# Variants of an antibody Fv against Rothia monooxygenase ycnE

The starting design was an antibody Fv modelled against a helix-and-strand surface of the Rothia monooxygenase ycnE. All structures and binding outcomes described here were computed, and none was measured.

Target sequence: MIGVYAGVSVKPEHVEEFLASTPALVEASRKDAGNISYDFGPATGVPPAGEPRVFAFIERWESQQALEAHMATEHFGTAVKTWEPLLAAELDVRIFEM

Starting design: VH: QVQLQESGPGLVKPSETLSLTCTVSGFTVSDDSWHWVRQAPGKGLEWLGVIDDDETTYYNTPFTSRLTISVDTSKNQFSLKLSSVTAADTAVYYCARQFVLALDHWGQGTLVTVSS VL: EIVLTQSPDFQSVTPKEKVTITCRASQSIIFQLHWYQQKPDQSPKLLIKHASNLNSGIPSRFSGSGSGTDFTLTINSLEAEDAATYYCQQLSGGPVTFGQGTKLEIK

In silico complex, binder last:
């Protein structure tokens, strides 16, 4: 089983646009073969004014092959491309054997 | 603890078959994808091929007619056969484990010289 | 096939300097670019995975950045032991490919 933490730091002026994109990605990703869970939410706490808003995807996959196939999908590639101008920092992706 | 170890003859005659084995400890060979990569003296890294956890193989285009990668689950090993070798096949050969598109563990490498 | 082009091919560097190595992919690989260090007569060692994730046991002076087609490996405050050849690699589209390598030597 593979666990994933994907931290997303979003420019404050783009938060609404970013959030609009996430329901479709979550729905499609949960249908990908070998997905056990695919969850999205904001970091707790209130960021200082003008600071980026932080979100996370927390995922579980049956195998590394399932995660690799997910990362090759159109819905994954489109989401990451759409996010590029919206993010304050690069994605923080951490992958765990569990 | 994790270890990958290449083994096989260090000298192979032209036109013969180069045969190497990678012995895996700390992982189960049938659970992962396994790669062969080689490096000619003074040159860069050249990917040869991969065998997936379902034993499906993918080979780099120049090697598709000469390369066979296989797995032996009872010995926890995977192997390389490269037929019809020439001096151009002289290289250090590495086995490596794939983890989420990265090659996270490598063997120490074994030099194979193709010489008459 | 996705071609990875590194720059520079070779760089002579002084200890304590900041060193930057680039890798450009011929098409987008999103963040699926990995960096390896190879010292003379040794096997490659994974430094950075998924563009920016530091591998376990790698010193914090190493960092990676980039997405899409343009990626950077940075060594902050170079040490003499960092003299090596560095390779980028991808496995997200077609055959696995490596960059041609960037050799760093101490001045």
């Amino acid at each position: 089983m593979i666990g994933v933490y994907a931290g997303v730091s979003v420019k404050p002026e783009h938060v609404e646009e970013f959030l609009a994109s996430t329901p479709a990605l979550v729905e499609a990703s949960r249908k990908d073969a070998g997905n056990i869970s695919y969850d999205f939410g904001p970091a707790t706490g209130v960021p200082p004014a003008g600071e980026p808003r932080v979100f996370a995807f927390i995922e579980r996959w049956e195998s590394q092959q399932a995660l690799e196939a997910h990362m090759a999908t159109e819905h994954f590639g489109t989401a990451v491309k759409t996010w590029e101008p919206l993010l304050a920092a690069e994605l923080d992706v951490r992958i765990f054997e569990m | 603890q994790v270890q990958l170890q290449e083994s096989g003859p260090g000298l192979v005659k032209p036109s013969e078959t180069l045969s190497l084995t990678c012995t895996v400890s700390g992982f189960t060979v049938s659970d992962d994808s396994w790669h062969w990569v080689r490096q000619a003296p003074g040159k860069g890294l050249e990917w040869l091929g991969v065998i997936d956890d379902d034993e499906t193989t993918y080979y780099n285009t120049p090697f598709t007619s000469r390369l066979t990668i296989s797995v032996d689950t009872s010995k926890n090993q995977f192997s390389l056969k490269l037929s019809s070798v020439t001096a151009a096949d002289t290289a250090v050969y590495y086995c490596a484990r794939q983890f989420v598109l990265a090659l996270d563990h490598w063997g120490q490498g074994t030099l194979v010289t193709v010489s008459s | 096939e996705i071609v990875l082009t590194q720059s520079p091919d070779f760089q002579s560097v002084t200890p304590k300097e900041k060193v930057t190595i680039t890798c450009r992919a011929s098409q987008s690989i999103i963040f699926q670019l990995h960096w390896y260090q190879q010292k003379p007569d040794q096997s490659p060692k994974l430094l950075i995975k998924h563009a920016s994730n530091l591998n376990s046991g790698i010193p914090s002076r190493f960092s990676g950045s980039g997405s899409g087609t343009d990626f950077t490996l940075t060594i902050n405050s170079l040490e003499a032991e960092d003299a090596a050849t560095y390779y980028c690699q991808q496995l997200s589209g077609g055959p696995v490919t490596f960059g041609q390598g960037t050799k760093l030597e101490i001045k």

Numbering is sequential along each chain, with binder residues marked VH or VL. CDR-H3 lay along a target helix, where VH Q98, V100 and L101 made backbone hydrogen bonds to target Q64, E68 or both. VH F99 rested on target I2, Q64, I95 and E97, and VH R97 formed a salt bridge with target E97. In CDR-L1, VL I30, F31 and Q32 covered a hydrophobic patch of target M71, F76, V80, L91 and V93, while CDR-L2 met the adjoining strand.

## 1. VH S33H

Following VH S33H, the complex showed impaired predicted binding. The CDR-H1 serine had no steady target contact, and the variant could not be placed reliably, so the contacts did not explain the loss. The starting design remained the reference, the best design so far.

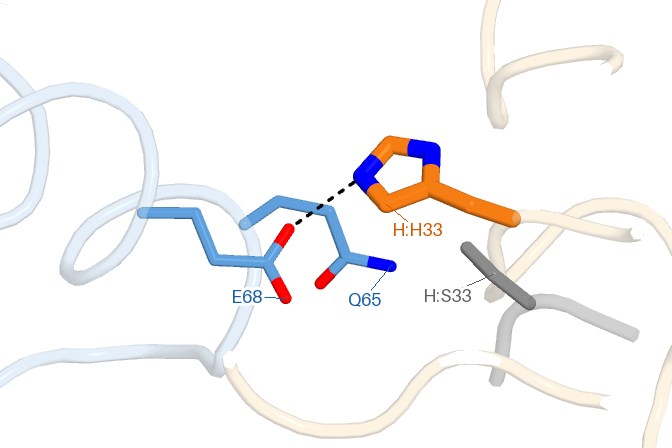
VH S33H is shown with target Q65 and E68, with the old side chain gray, the new one orange and target residues blue. Each close-up shows one of several predicted models, with close polar atoms joined by dashes; only those that persist from model to model count as bonds in the text.

## 2. VH Q98V and VH V100H

Predicted binding after VH Q98V and VH V100H was weaker. Both original CDR-H3 residues had hydrogen-bonded to target Q64 and E68, and VH V100 had also touched target L67 and I95. The variant's pose was uncertain. Valine lacks glutamine's hydrogen-bonding amide, and histidine may fit poorly in a small nonpolar site, so either mutation could have been responsible.

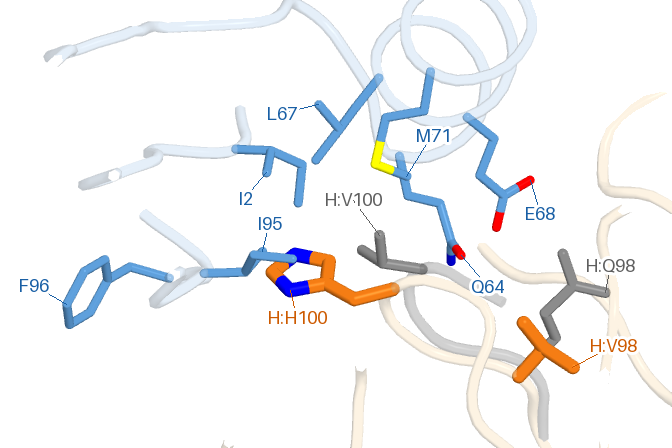
VH Q98V and V100H are overlaid on the reference pose near target Q64, L67, E68 and I95.

## 3. VH Q98D

Once VH Q98D was introduced, the modelled interaction weakened. The glutamine had bonded to target Q64 through its backbone and to target E68 through its side chain. No dependable pose emerged for aspartate, but a shorter, negatively charged group would probably lose the side-chain bond and repel the glutamate.

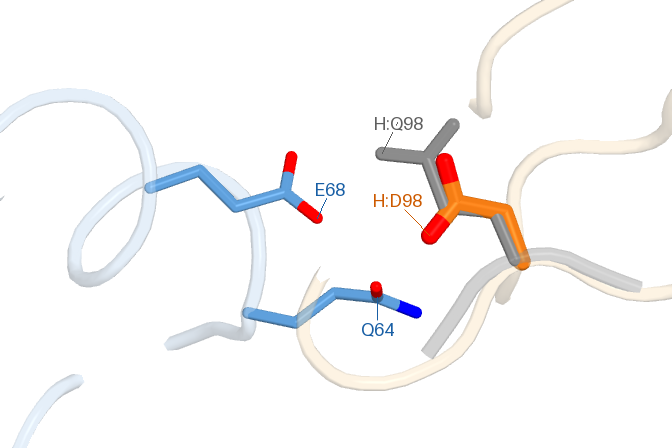
VH Q98D is overlaid on the reference pose beside target Q64 and E68.

## 4. VH F99I

With VH F99I, the Fv became a weaker binder in the prediction. The CDR-H3 phenylalanine had spanned target I2, Q64, I95 and E97, whereas the isoleucine's contacts could not be established. Since both are nonpolar, the result suggested that the ring's size or flat shape mattered.

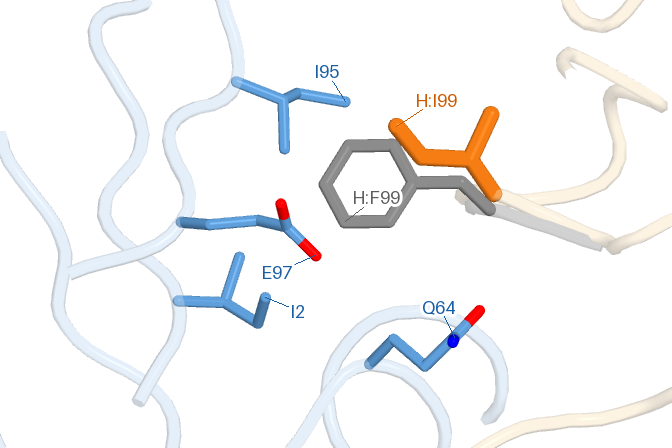
VH F99I is overlaid on the reference pose among target I2, Q64, I95 and E97.

## 5. VL I30M

The VL I30M variant was set against the reference, and its computed binding was superior. In CDR-L1, isoleucine had touched only target V80, while methionine also reached target F76. Its longer, flexible side chain probably covered more of the hydrophobic helix face. This variant became the reference.

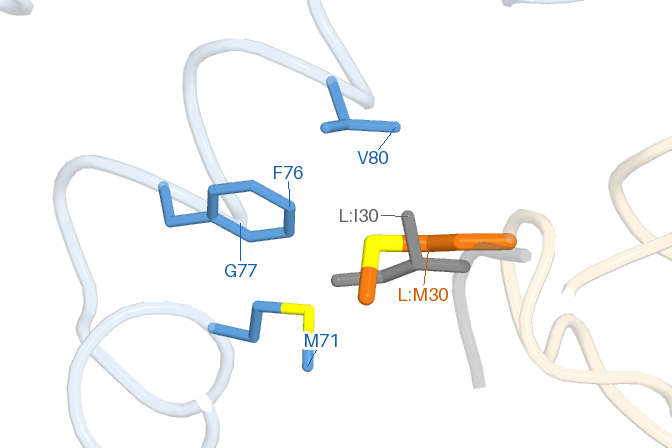
VL I30M is shown with target M71, F76, G77 and V80.

## 6. VH D53E and VL F31E

This round modelled VH D53E with VL F31E, and the pair appeared to impair binding severely. VH D53 in CDR-H2 had rested against target Q65, and VL F31 against target M71, F76, L91 and V93. The variant had no well-defined placement. A charge in that hydrophobic patch was a plausible cause, although the mutations were not tested separately.

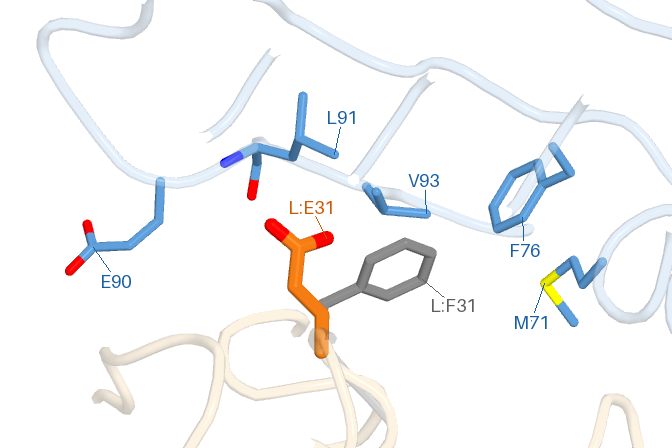
VL F31E is overlaid on the reference pose near target M71, F76, L91 and V93.

## 7. VL M30S

Following VL M30S, the complex showed poorer predicted binding. Methionine had lain against target F76 and V80, and the serine variant yielded no trustworthy contacts. Small, polar serine presumably could not cover this surface, consistent with methionine's earlier advantage over the shorter isoleucine. VL M30 was retained.

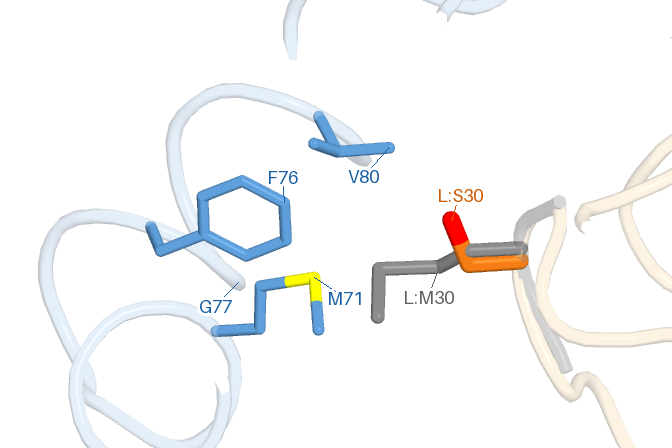
VL M30S is shown with target M71, F76, G77 and V80.

## 8. VH V100H and VL F31I

Computed binding after VH V100H and VL F31I was much weaker. The pair altered the valine against target L67 and I95 and the ring against target M71, F76, L91 and V93. The new arrangement was unresolved. Nonpolar packing may have suffered at both sites, but the loss could not be divided between them.

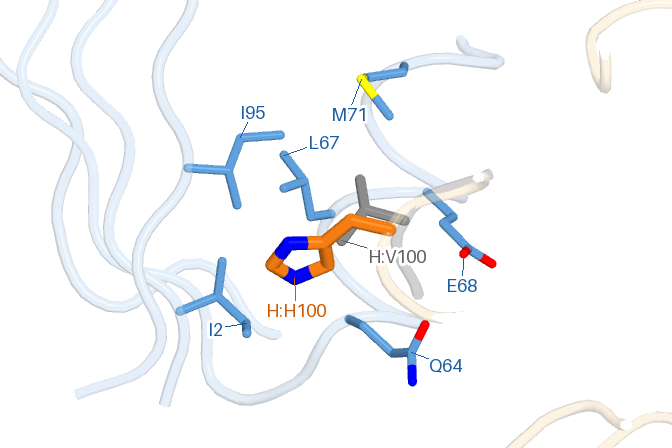
VH V100H is overlaid on the reference pose near target Q64, L67, E68 and I95.

## 9. VL Q32L

Once VL Q32L was introduced, the predicted interaction strengthened. This CDR-L1 position contacted target M71 both before and after the mutation. With the partner unchanged, the gain may have reflected a better chemical match between nonpolar leucine and methionine. VL L32 joined VL M30 in the reference.

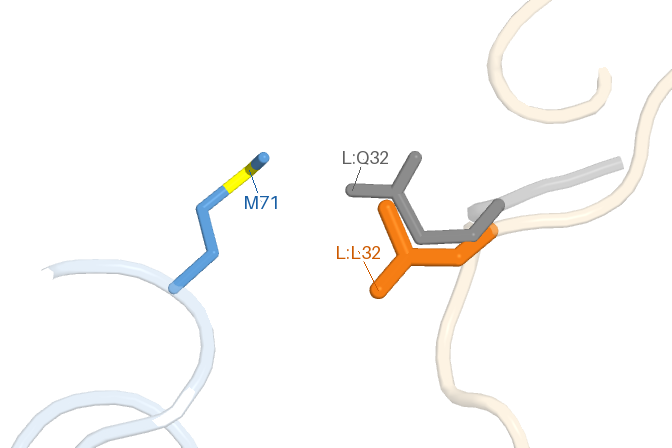
VL Q32L is shown beside target M71.

## 10. VL S52N

With VL S52N, the Fv was predicted to become a tighter binder. The CDR-L2 serine had only grazed target L91. Asparagine hydrogen-bonded to target E90 and to the backbone of target L91, suggesting that its amide reached loop partners that the shorter hydroxyl could not. The mutation was carried forward.

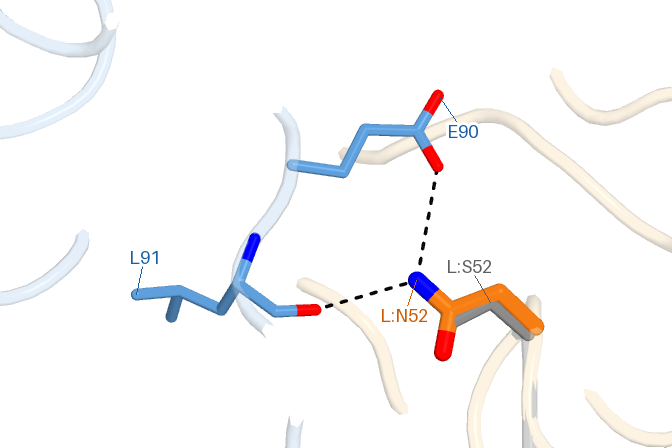
VL S52N is shown with target E90 and L91.

## 11. VH V100W and VL F31Y

Set against the reference, the variant carrying VH V100W and VL F31Y was far inferior in modelled binding. It could not be positioned with confidence. Tryptophan may have been too bulky for valine's place beside target L67 and I95, and tyrosine may have brought an unpaired hydroxyl into the patch around target F76 and L91. Neither effect was isolated.

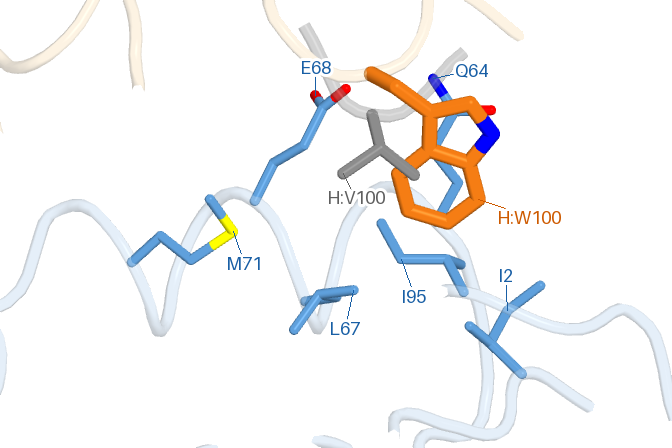
VH V100W is shown with target Q64, L67, E68 and I95.

## 12. VH F99Y

VH F99Y was modelled next and appeared to impair binding. In this reference, phenylalanine lay against target I2, I95 and E97. Tyrosine instead touched target Q64 and hydrogen-bonded to target E97, while the salt bridge from VH R97 to that glutamate disappeared. The new bond apparently did not repay the lost interactions, and phenylalanine was kept.

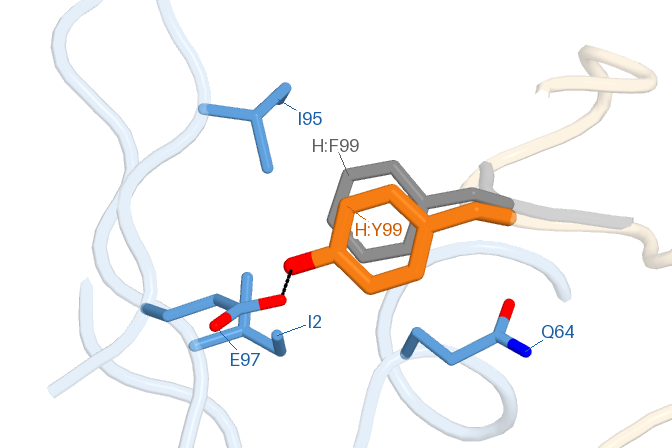
VH F99Y is shown among target I2, Q64, I95 and E97.

## 13. VL N53Q and VL P95V

Following VL N53Q and VL P95V, the complex showed greatly improved predicted binding. In CDR-L2, asparagine had hydrogen-bonded to the backbone of target V93, whereas the longer glutamine leaned on that residue and bonded to target D92. VL position 95, in CDR-L3, had no persistent target contact as either proline or valine.

The glutamine's contacts offered one explanation, but replacing proline could also have altered the loop's conformation, so neither mutation could be credited alone. Both entered the reference.

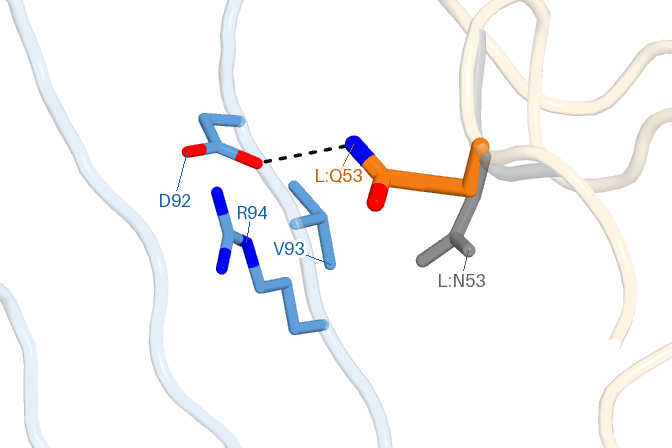
VL N53Q is shown with target D92, V93 and R94.

## 14. VL N52K

Predicted binding after VL N52K was weaker. The asparagine's hydrogen bonds gave way to glancing contact with target E90, L91 and D92. Neighbouring VL Q53 also left target D92 and V93, instead touching target R94 and bonding to the backbone of target I95. Despite the nearby acidic residues, hydrogen-bond geometry seemed to matter more than a positive charge, and VL N52 stayed.

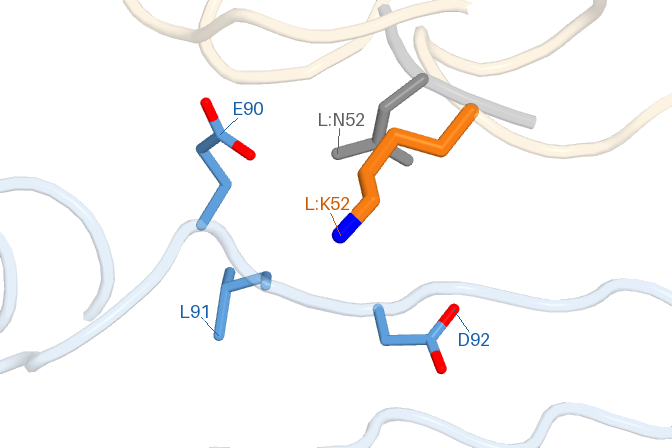
VL N52K is shown with target E90, L91 and D92.

## 15. VH F99S

Once VH F99S was introduced, the computed interaction weakened sharply. The ring had covered target I2, Q64, I95 and E97, and no reliable pose was obtained without it. Serine offers neither bulk nor much nonpolar surface, which may explain a larger loss than those seen with isoleucine or tyrosine.

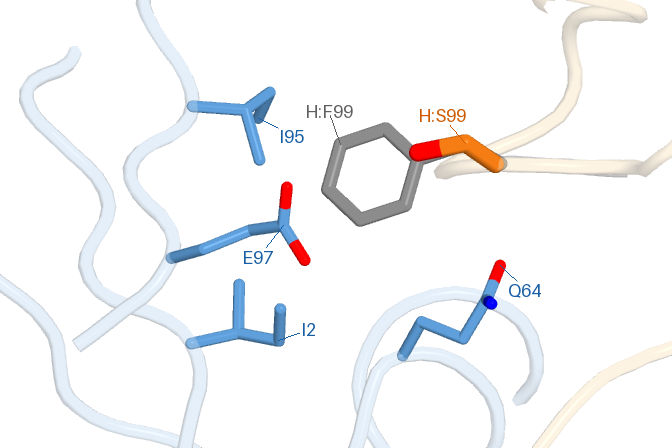
VH F99S is overlaid on the reference pose among target I2, Q64, I95 and E97.

## The final design and the target's preferences

The best design was the reference established in round 13. It carried VL I30M, Q32L, S52N, N53Q and P95V with VH unchanged. Its interface was modelled with confidence, and its predicted binding was far better than that of the starting design.

Final design: VH: QVQLQESGPGLVKPSETLSLTCTVSGFTVSDDSWHWVRQAPGKGLEWLGVIDDDETTYYNTPFTSRLTISVDTSKNQFSLKLSSVTAADTAVYYCARQFVLALDHWGQGTLVTVSS VL: EIVLTQSPDFQSVTPKEKVTITCRASQSIMFLLHWYQQKPDQSPKLLIKHANQLNSGIPSRFSGSGSGTDFTLTINSLEAEDAATYYCQQLSGGVVTFGQGTKLEIK

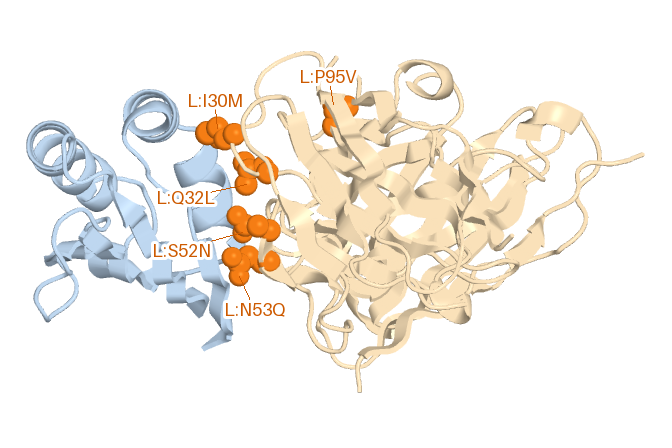
The final complex is shown with the target pale blue, the binder pale orange and the side chains that differ from the start as orange spheres.

In VH, the predictions favored preserving the CDR-H3 hydrogen bonds to target Q64 and E68, with a neutral amide at VH 98. Phenylalanine at VH 99, against target I2 and I95, was preferred to isoleucine, tyrosine and serine. A compact nonpolar residue appeared suitable at VH 100, although larger replacements were tested only in pairs.

In VL, they favored nonpolar coverage of target M71, F76 and V80, with methionine at VL 30, leucine at VL 32 and, on paired evidence only, phenylalanine at VL 31. Along target E90 to V93 they favored amides: asparagine at VL 52 and glutamine at VL 53, the latter assessed only together with valine at VL 95.

The predictions argued against aspartate facing target E68, serine at the packing positions VH 99 and VL 30, lysine at VL 52 and histidine at VH 33. Less directly, they also disfavored extra bulk at VH 100 and a charge at VL 31.